# A nanobody against a HicA family toxin from Dyadobacter

An isoleucine in a loop of the target, a HicA family toxin from an unclassified Dyadobacter, is met by two of the starting nanobody's binding loops at once. Around it lie polar loop residues, a glutamate on a strand and a patch of helix rich in aromatic side chains. All structures and outcomes here come from computational prediction, so real binding may differ.

Target, possibly one domain of the protein: MIVPSDLTGKELLKLCSRHFGYEKTRQVGSHIRATTTINGQHHITIPDHKPIKTNTLRGIVKDIAEHFGKDPKYISEVLFG

Starting nanobody: QVQLQESGGGLVQAGGSLRLSCAASGRLPSDYALGWFRQAPGKEREFVATVLLIIDFPVYADFVKGRFTLSRDNAKNMVYLQMNSLKPEDTAVYYCGALKVRRLSRGGVTADYWGQGTQVTVSS

Backbone model:
């Protein structure tokens, strides 16, 4: 799947919040823990980097996609579109 | 801007079924959820079921337990709630509501748009 190479962790958090209801619940160092309650409680960890490494970003997209039962390519289109 | 109108409420015996309809006039932004909430007398309004519009994904409250099914007819701009195996505790005014997805995750029951509500009464 195609993901942006210049996305920051904070920008990803905003997109995940807007479209899937993830909210920051805590941060430990450079790692943001975000939680949604939509379709059950689910946690993701977003590196607070400028930018996020693309392989890490793909992993987060796949984790979100699994939670919502969607194709990761579709989730990436919603987030980055 | 957006107006929501519910229909399909009524009186039904326990174990029965009802189908609620919500007609939406106007266009909702893609980061919205559209669906159903309910409020029994003396209780707070609570989430029942919504669809996340951008991914067409239905989300249900735990108490539904597969008894209710949410569906859409995008051509008619309609959302339906099929309610089966109804129990007396399902008695409430059911509201069609539209809210930003992020508010749904926070557990809030405030919506940007509400319908007027439709009464569902389930007798024992």
């Amino acid at each position: 799947m195609i993901v942006p190479s210049d996305l920051t962790g904070k920008e990803l958090l905003k997109l995940c919040s807007r479209h899937f209801g993830y909210e920051k619940t805590r941060q430990v160092g450079s790692h943001i823990r975000a939680t949604t309650t939509i379709n059950g409680q689910h946690h993701i960890t977003i590196p607070d980097h400028k930018p996020i490494k693309t392989n890490t970003l793909r992993g987060i997209v796949k984790d979100i996609a699994e939670h919502f039962g969607k194709d990761p390519k579709y989730i990436s289109e919603v987030l980055f579109g | 801007q957006v107006q929501l109108q519910e229909s399909g409420g009524g009186l039904v015996q326990a174990g029965g079924s009802l189908r609620l309809s919500c007609a939406a006039s106007g266009r909702l932004p893609s980061d919205y959820a559209l669906g159903w909430f309910r409020q029994a007398p003396g209780k707070e309004r609570e989430f029942v079921a919504t669809v996340l519009l951008i991914i067409d994904f239905p989300v249900y409250a735990d108490f539904v337990k597969g008894r209710f099914t949410l569906s859409r007819d995008n051509a008619k701009n309609m959302v339906y709630l099929q309610m089966n195996s109804l129990k007396p505790e399902d008695t409430a005014v059911y509201y069609c509501g539209a809210l930003k997805v992020r508010r749904l995750s926070r557990g809030g029951v405030t919506a940007d748009y509400w319908g007027q509500g439709t009464q569902v009464t389930v007798s024992s």

Numbering runs sequentially along each chain, without an antibody scheme. The shared isoleucine is target Ile38. The nanobody's CDR2 reaches across target Phe20, Phe68 and Tyr74, CDR3 lies along target Gly21, Glu23, Thr36 and Thr37, and Asp31 in CDR1 forms a salt bridge with target Arg18. Each mutant is built on, and compared with, the working design, meaning the highest-ranked sequence so far.

## CDR3 at the threonines and the glutamate

The first mutant has methionine in place of Ser105 and tyrosine in place of Arg106. The serine hydrogen-bonds to the target's Gly21 backbone, Thr36 and Thr37 and touches Ile38, while the arginine forms a salt bridge with target Glu23. The pair ranks lower. Methionine rests against Gly21 and both threonines without hydrogen bonding, tyrosine only grazes Glu23, and the nanobody's Arg102 takes up the salt bridge. The lost hydrogen bonds are a plausible cost, though either mutation could be responsible.

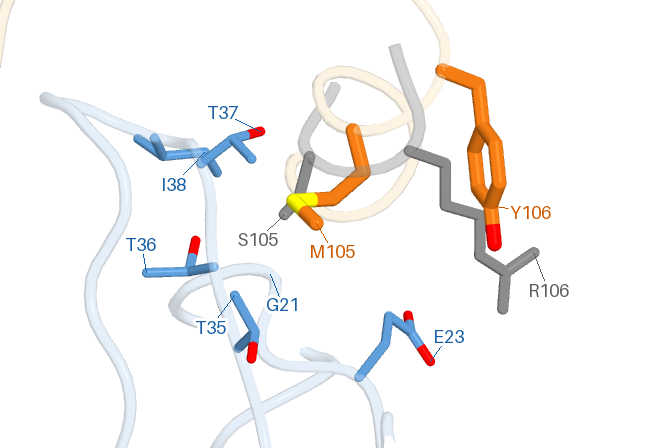
Methionine at 105 and tyrosine at 106 near target Gly21, Glu23, Thr36 and Thr37, with old side chains gray, new ones orange and target residues blue. Dashes in these pictures mark polar contacts in a single prediction; only those that persist from model to model count as bonds in the text.

Glutamate in place of Ser105, on its own, offers the same target loops a longer, charged side chain. This mutant also ranks lower. Glutamate hydrogen-bonds to target Thr36 and Thr37 and the Ile38 backbone, but the bond to Gly21 is gone. Polarity alone is evidently not enough: a small hydroxyl, able to donate as well as accept, probably fits these backbone groups better.

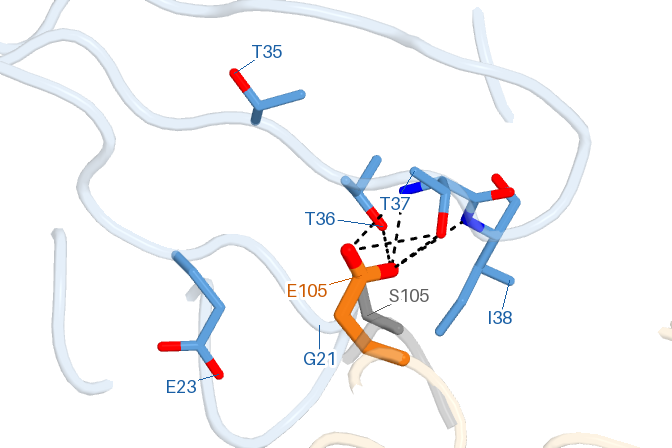
Glutamate in place of Ser105, with target Gly21, Thr36, Thr37 and Ile38.

Leucine in place of Arg106 removes the charge that pairs with target Glu23. The mutant ranks higher and becomes the working design. Leucine lies against Glu23, and the nanobody's Arg102 now does too, holding a salt bridge to it. One arginine seems sufficient for this glutamate, leaving position 106 free to cover its methylene groups with a compact, less flexible side chain.

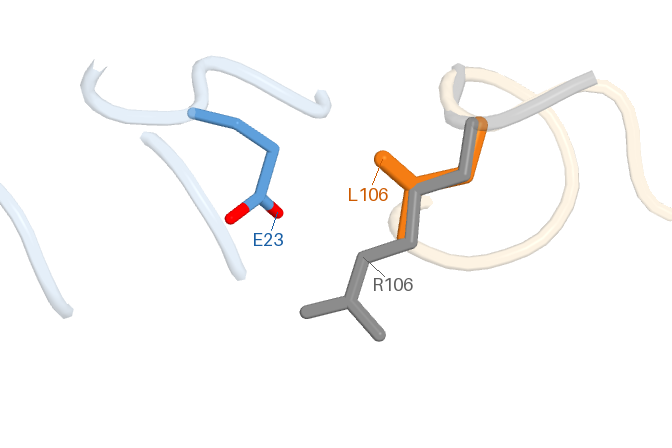
Leucine in place of Arg106 beside target Glu23.

Next comes tyrosine in place of Arg102, which hydrogen-bonds to target Ser17 as well as pairing with Glu23. The result ranks lower. Tyrosine merely brushes target Ser17, Gly21 and Glu23, although the nanobody's Leu104 regains a contact with target Ile38. With leucine at 106, this mutation likely leaves the glutamate without a positive partner.

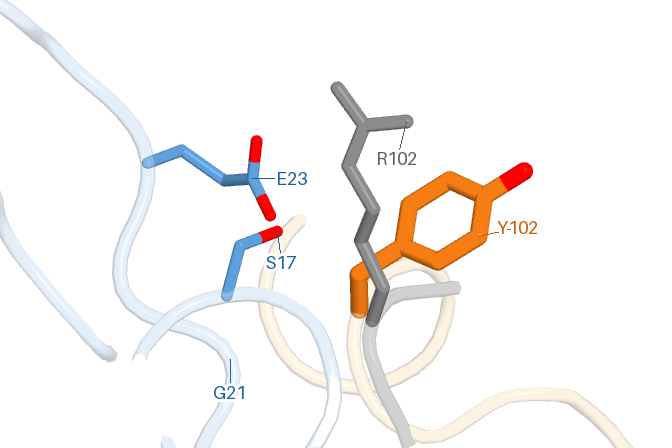
Tyrosine in place of Arg102, with target Ser17, Gly21 and Glu23.

Leucine in place of Ser105 puts a branched hydrocarbon where the hydroxyl bonds to the target loops. It ranks far lower, and the complex can no longer be placed reliably. Leucine presumably both crowds the site and leaves its polar groups unsatisfied, which fits the results with methionine and glutamate.

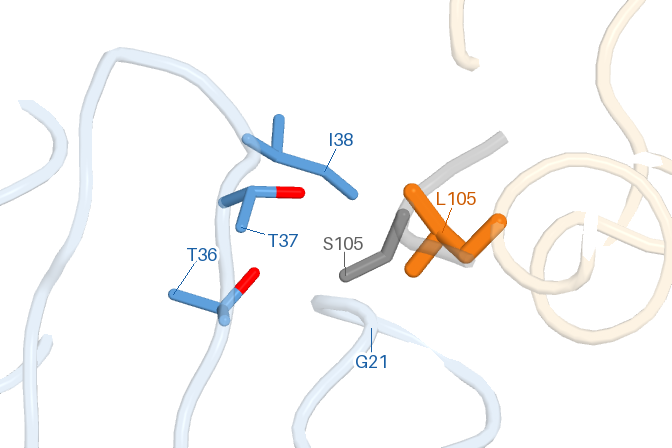
Leucine in place of Ser105, with target Gly21, Thr36, Thr37 and Ile38.

## CDR2 across the aromatic patch

One mutant combines arginine in place of Ser30, a CDR1 residue with no consistent target contact, and asparagine in place of Ile55. That isoleucine sits among target Phe20, Phe68 and Tyr74, and its backbone hydrogen-bonds to target Lys70. Together the mutations rank far lower, with no dependable binding arrangement predicted. A polar amide among aromatic rings is the likelier problem, but the arginine cannot be excluded.

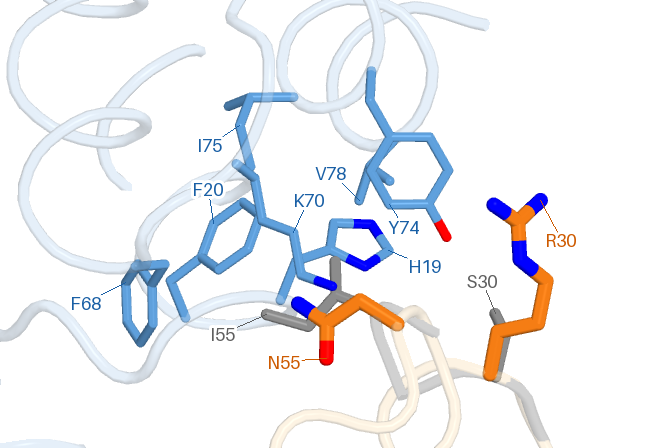
Asparagine at 55 and arginine at 30, laid onto the working design's pose, with target Phe20, Phe68, Lys70 and Tyr74.

Tyrosine in place of Leu52 enlarges a side chain that leans on target Ile38. The ranking falls a long way, and the nanobody's position becomes uncertain. There may be too little room beside Ile38 for a rigid ring and its hydroxyl.

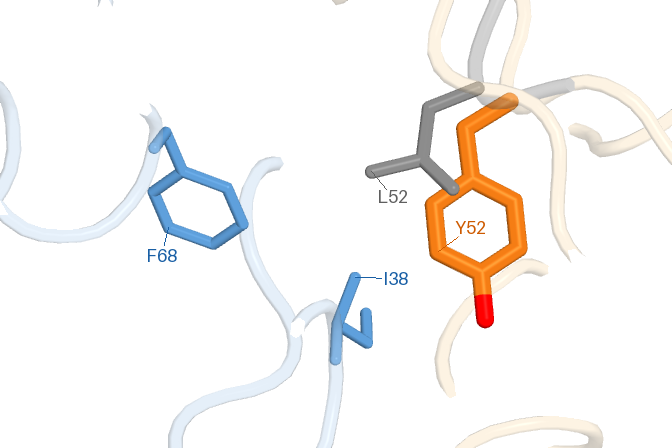
Tyrosine in place of Leu52, with target Ile38 and Phe68.

Two conservative mutations follow: leucine in place of Ile55, within the aromatic patch, and threonine in place of Val101, a CDR3 residue touching target Phe20. This combination ranks lower. Both new residues touch Phe20, but position 55 loses target Phe68, Tyr74 and the backbone bond to Lys70. That suggests isoleucine's branching matters as well as its hydrophobicity, though threonine's added polarity may contribute.

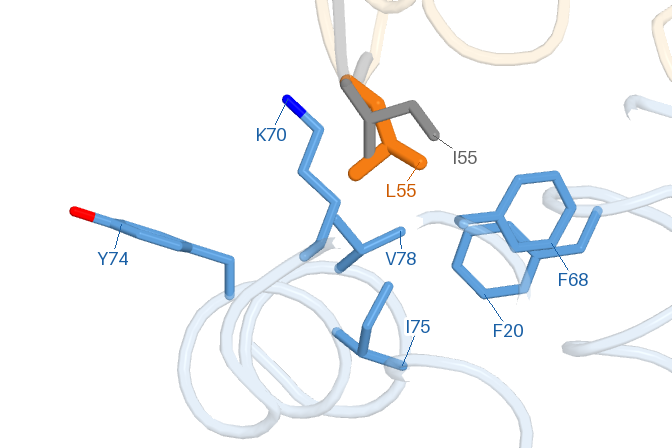
Leucine in place of Ile55, with target Phe20, Phe68, Lys70 and Tyr74.

Leucine in place of Phe57 trims a side chain that, in the working design, contacts target Asn39 and Phe68. This one ranks higher and is carried forward. Leucine keeps both contacts and reaches target Lys70. Elsewhere on the nanobody, Ile55 settles against Lys70, Val59 against Asn39 and Val101 against Ile38. The smaller hydrophobic residue appears to let the loops seat more closely.

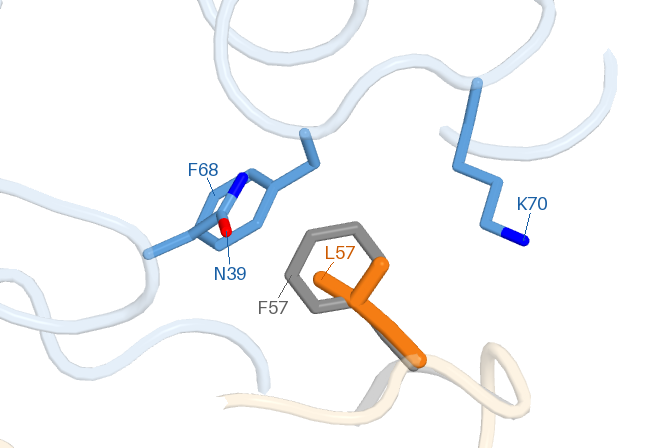
Leucine in place of Phe57, with target Asn39, Phe68 and Lys70.

## CDR3 away from the target

Serine in place of Gly108 and aspartate in place of Thr110 change two residues that make no sustained contact with the target. The double mutant ranks higher, so both join the leucines at 57 and 106 in the working design. Neither new residue engages the target, and the contacts do not explain the gain. An effect on loop conformation is conceivable, but cannot be assigned to either mutation.

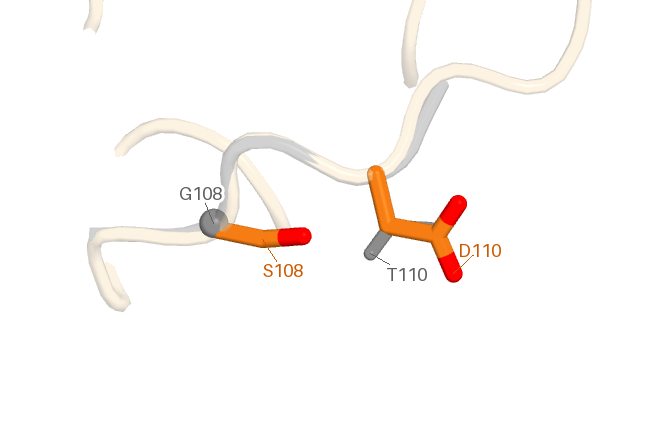
Serine at 108 and aspartate at 110, with no target residue close enough to be drawn.

## Both loops around Ile38 and its surroundings

Valine in place of Leu52 shortens the residue against target Ile38, while glutamate in place of Leu57 brings a charge to target Asn39, Phe68 and Lys70. The mutant ranks far lower and yields no trustworthy model of the complex. Valine may fall short of Ile38, or the carboxylate may be poorly tolerated against Phe68 despite the nearby lysine.

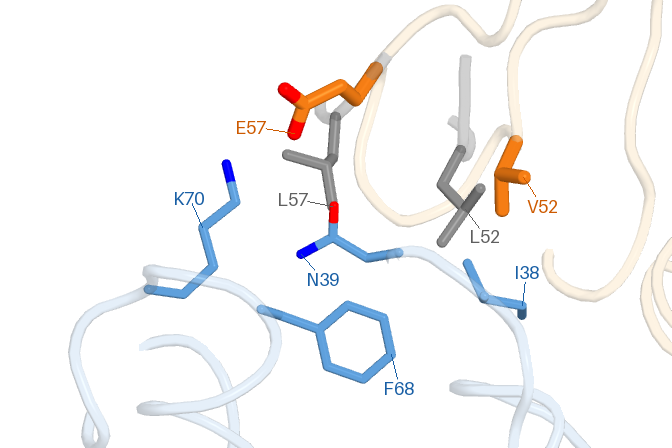
Glutamate at 57 and valine at 52, with target Ile38, Asn39, Phe68 and Lys70.

Another pair puts aspartate in place of Leu57, at that same spot, and phenylalanine in place of Leu106, which rests on target Glu23. Again the ranking is far lower and the docking unresolved. Both acidic mutants suggest that position 57 needs nonpolar surface, although each carries a second mutation that clouds the inference.

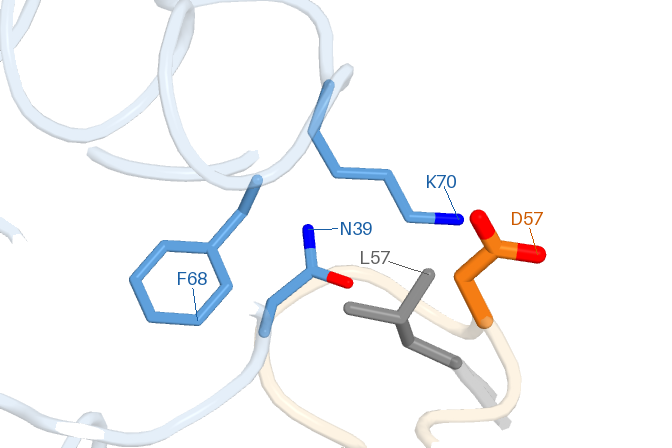
Aspartate in place of Leu57, laid onto the working design's pose, with target Asn39, Phe68 and Lys70.

Leucine in place of Ile54 comes with phenylalanine in place of Leu104. The isoleucine touches target Val78 and hydrogen-bonds through its backbone to Tyr74, and the old leucine touches target Ile38. These mutations rank far lower. Both positions keep their contacts, but the nanobody's Ile55 loses its packing with target Phe68 and Lys70, and Val59 leaves Asn39. One or both changes probably shift how CDR2 sits.

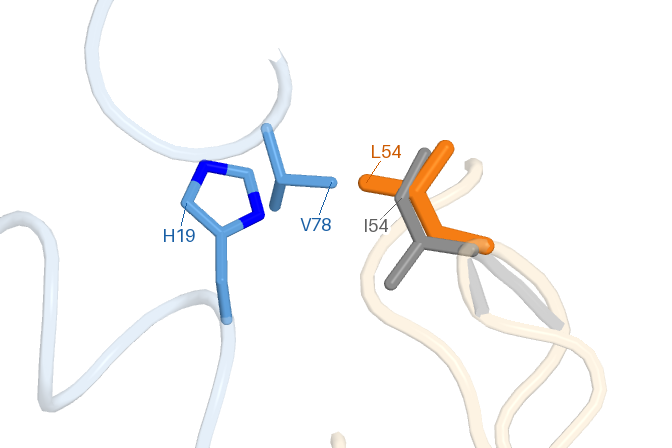
Leucine in place of Ile54, with target His19 and Val78.

With tyrosine alone in place of Leu106, an aromatic ring takes the position against target Glu23. The mutant ranks lower. Tyrosine still contacts the glutamate, but the nanobody's Val101 loses target Ile38. The bulkier side chain may nudge CDR3 out of position, consistent with the earlier mutants that carry a ring here.

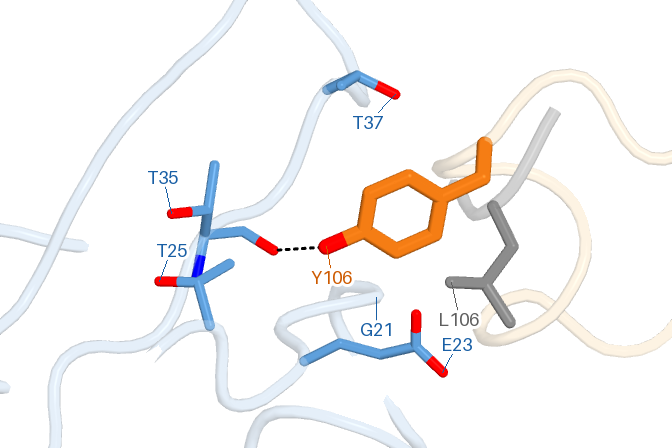
Tyrosine in place of Leu106, with target Glu23, Thr35 and Thr37.

Tryptophan in place of Ile55 greatly enlarges the residue nestled among target Phe20, Phe68, Lys70 and Tyr74. It ranks far lower. The indole keeps Phe20 but otherwise meets target Ile75 and Val78, and the backbone bond to Lys70 disappears. It seems too large to occupy the isoleucine's place, another sign that this patch selects for shape.

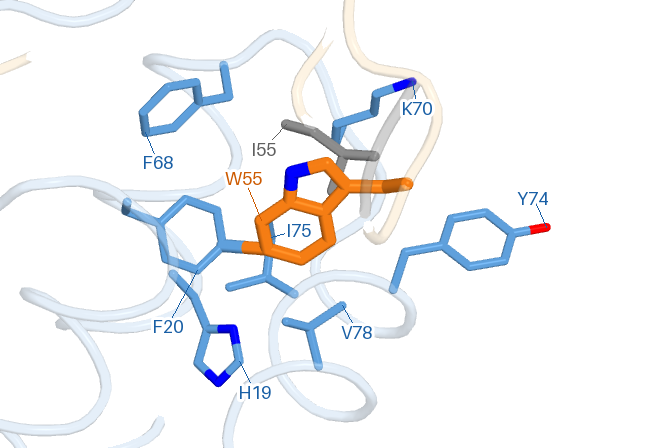
Tryptophan in place of Ile55, with target Phe20, Phe68, Lys70, Tyr74, Ile75 and Val78.

Serine in place of Asp56, which only skims target Lys70, is paired with tyrosine in place of Leu104, the neighbor of target Ile38. A far lower ranking follows, without a convincing placement of the nanobody. The ring may crowd Ile38, or the aspartate may help shape CDR2 in a way its faint contact does not reveal.

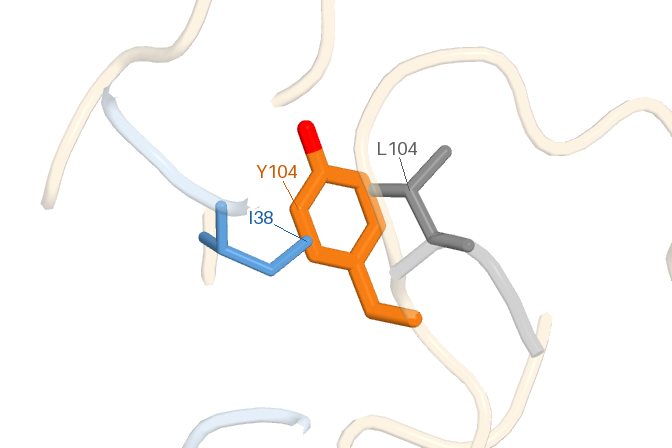
Tyrosine in place of Leu104, laid onto the working design's pose, beside target Ile38.

Leucine in place of Arg102 removes the residue bonded to target Ser17 and Glu23, and isoleucine in place of Leu104 moves the branch point next to target Ile38. This mutant ranks far lower. Leu102 touches target Gly21 and Glu23 without polar bonds, and Ile104 keeps Ile38, but the nanobody's Ile55, Val59 and Val101 lose their packing with Lys70, Asn39 and Ile38, respectively. As with tyrosine at 102, the missing salt bridge is a likely cost, though the change at 104 may add to it.

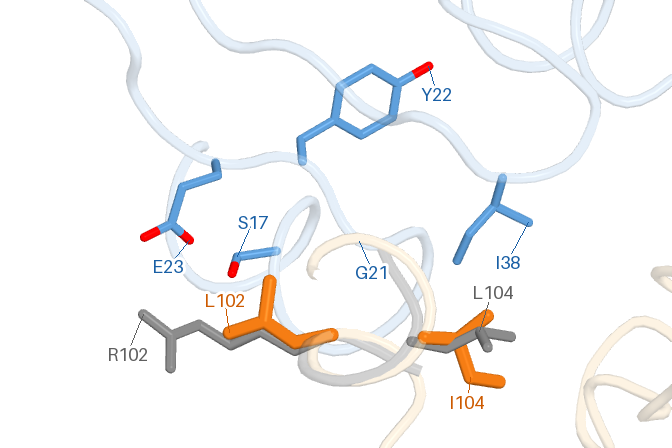
Leucine at 102 and isoleucine at 104, with target Ser17, Gly21, Glu23 and Ile38.

## The interface as a whole

The best design has leucine in place of both Phe57 and Arg106, serine in place of Gly108 and aspartate in place of Thr110. It ranks far higher than the starting nanobody, and its interface is predicted with confidence.

Final nanobody: QVQLQESGGGLVQAGGSLRLSCAASGRLPSDYALGWFRQAPGKEREFVATVLLIIDLPVYADFVKGRFTLSRDNAKNMVYLQMNSLKPEDTAVYYCGALKVRRLSLGSVDADYWGQGTQVTVSS

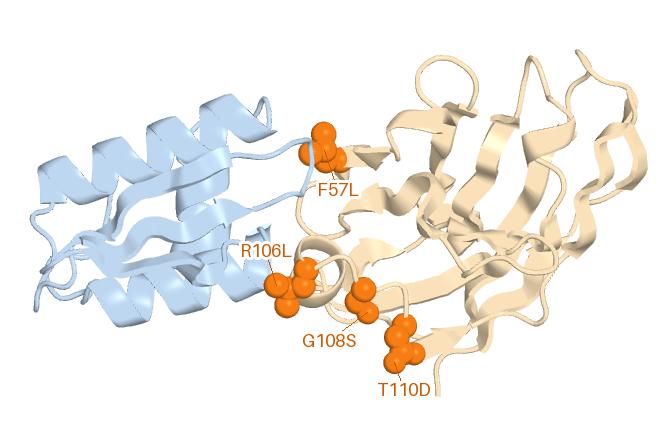
The final complex, with the target pale blue, the nanobody pale orange and the side chains that differ from the start as orange spheres.

For this target, the predictions favor medium-sized aliphatic side chains over the nonpolar surface. On the nanobody, that means isoleucine at 55 among target Phe20, Phe68 and Tyr74, Ile54 beside it, leucine at 57 against Phe68, and Leu52, Val101 and Leu104 around Ile38. The evidence for 54, 101 and 104 comes only from paired mutations.

On the polar side, the predictions favor a small serine at 105 for the target's Gly21, Thr36 and Thr37, and an arginine at 102 for Ser17 and Glu23, flanked by leucine at 106. The salt bridge from Asp31 to target Arg18 persists but is untested, and serine at 108 with aspartate at 110 is favored as a pair without direct contact.

They argue against large rings at 52, 55 and 106, bigger side chains at 105 and loss of the charge at 102. More tentatively, they also discourage acids at 57, a polar residue at 55 and aromatics at 104.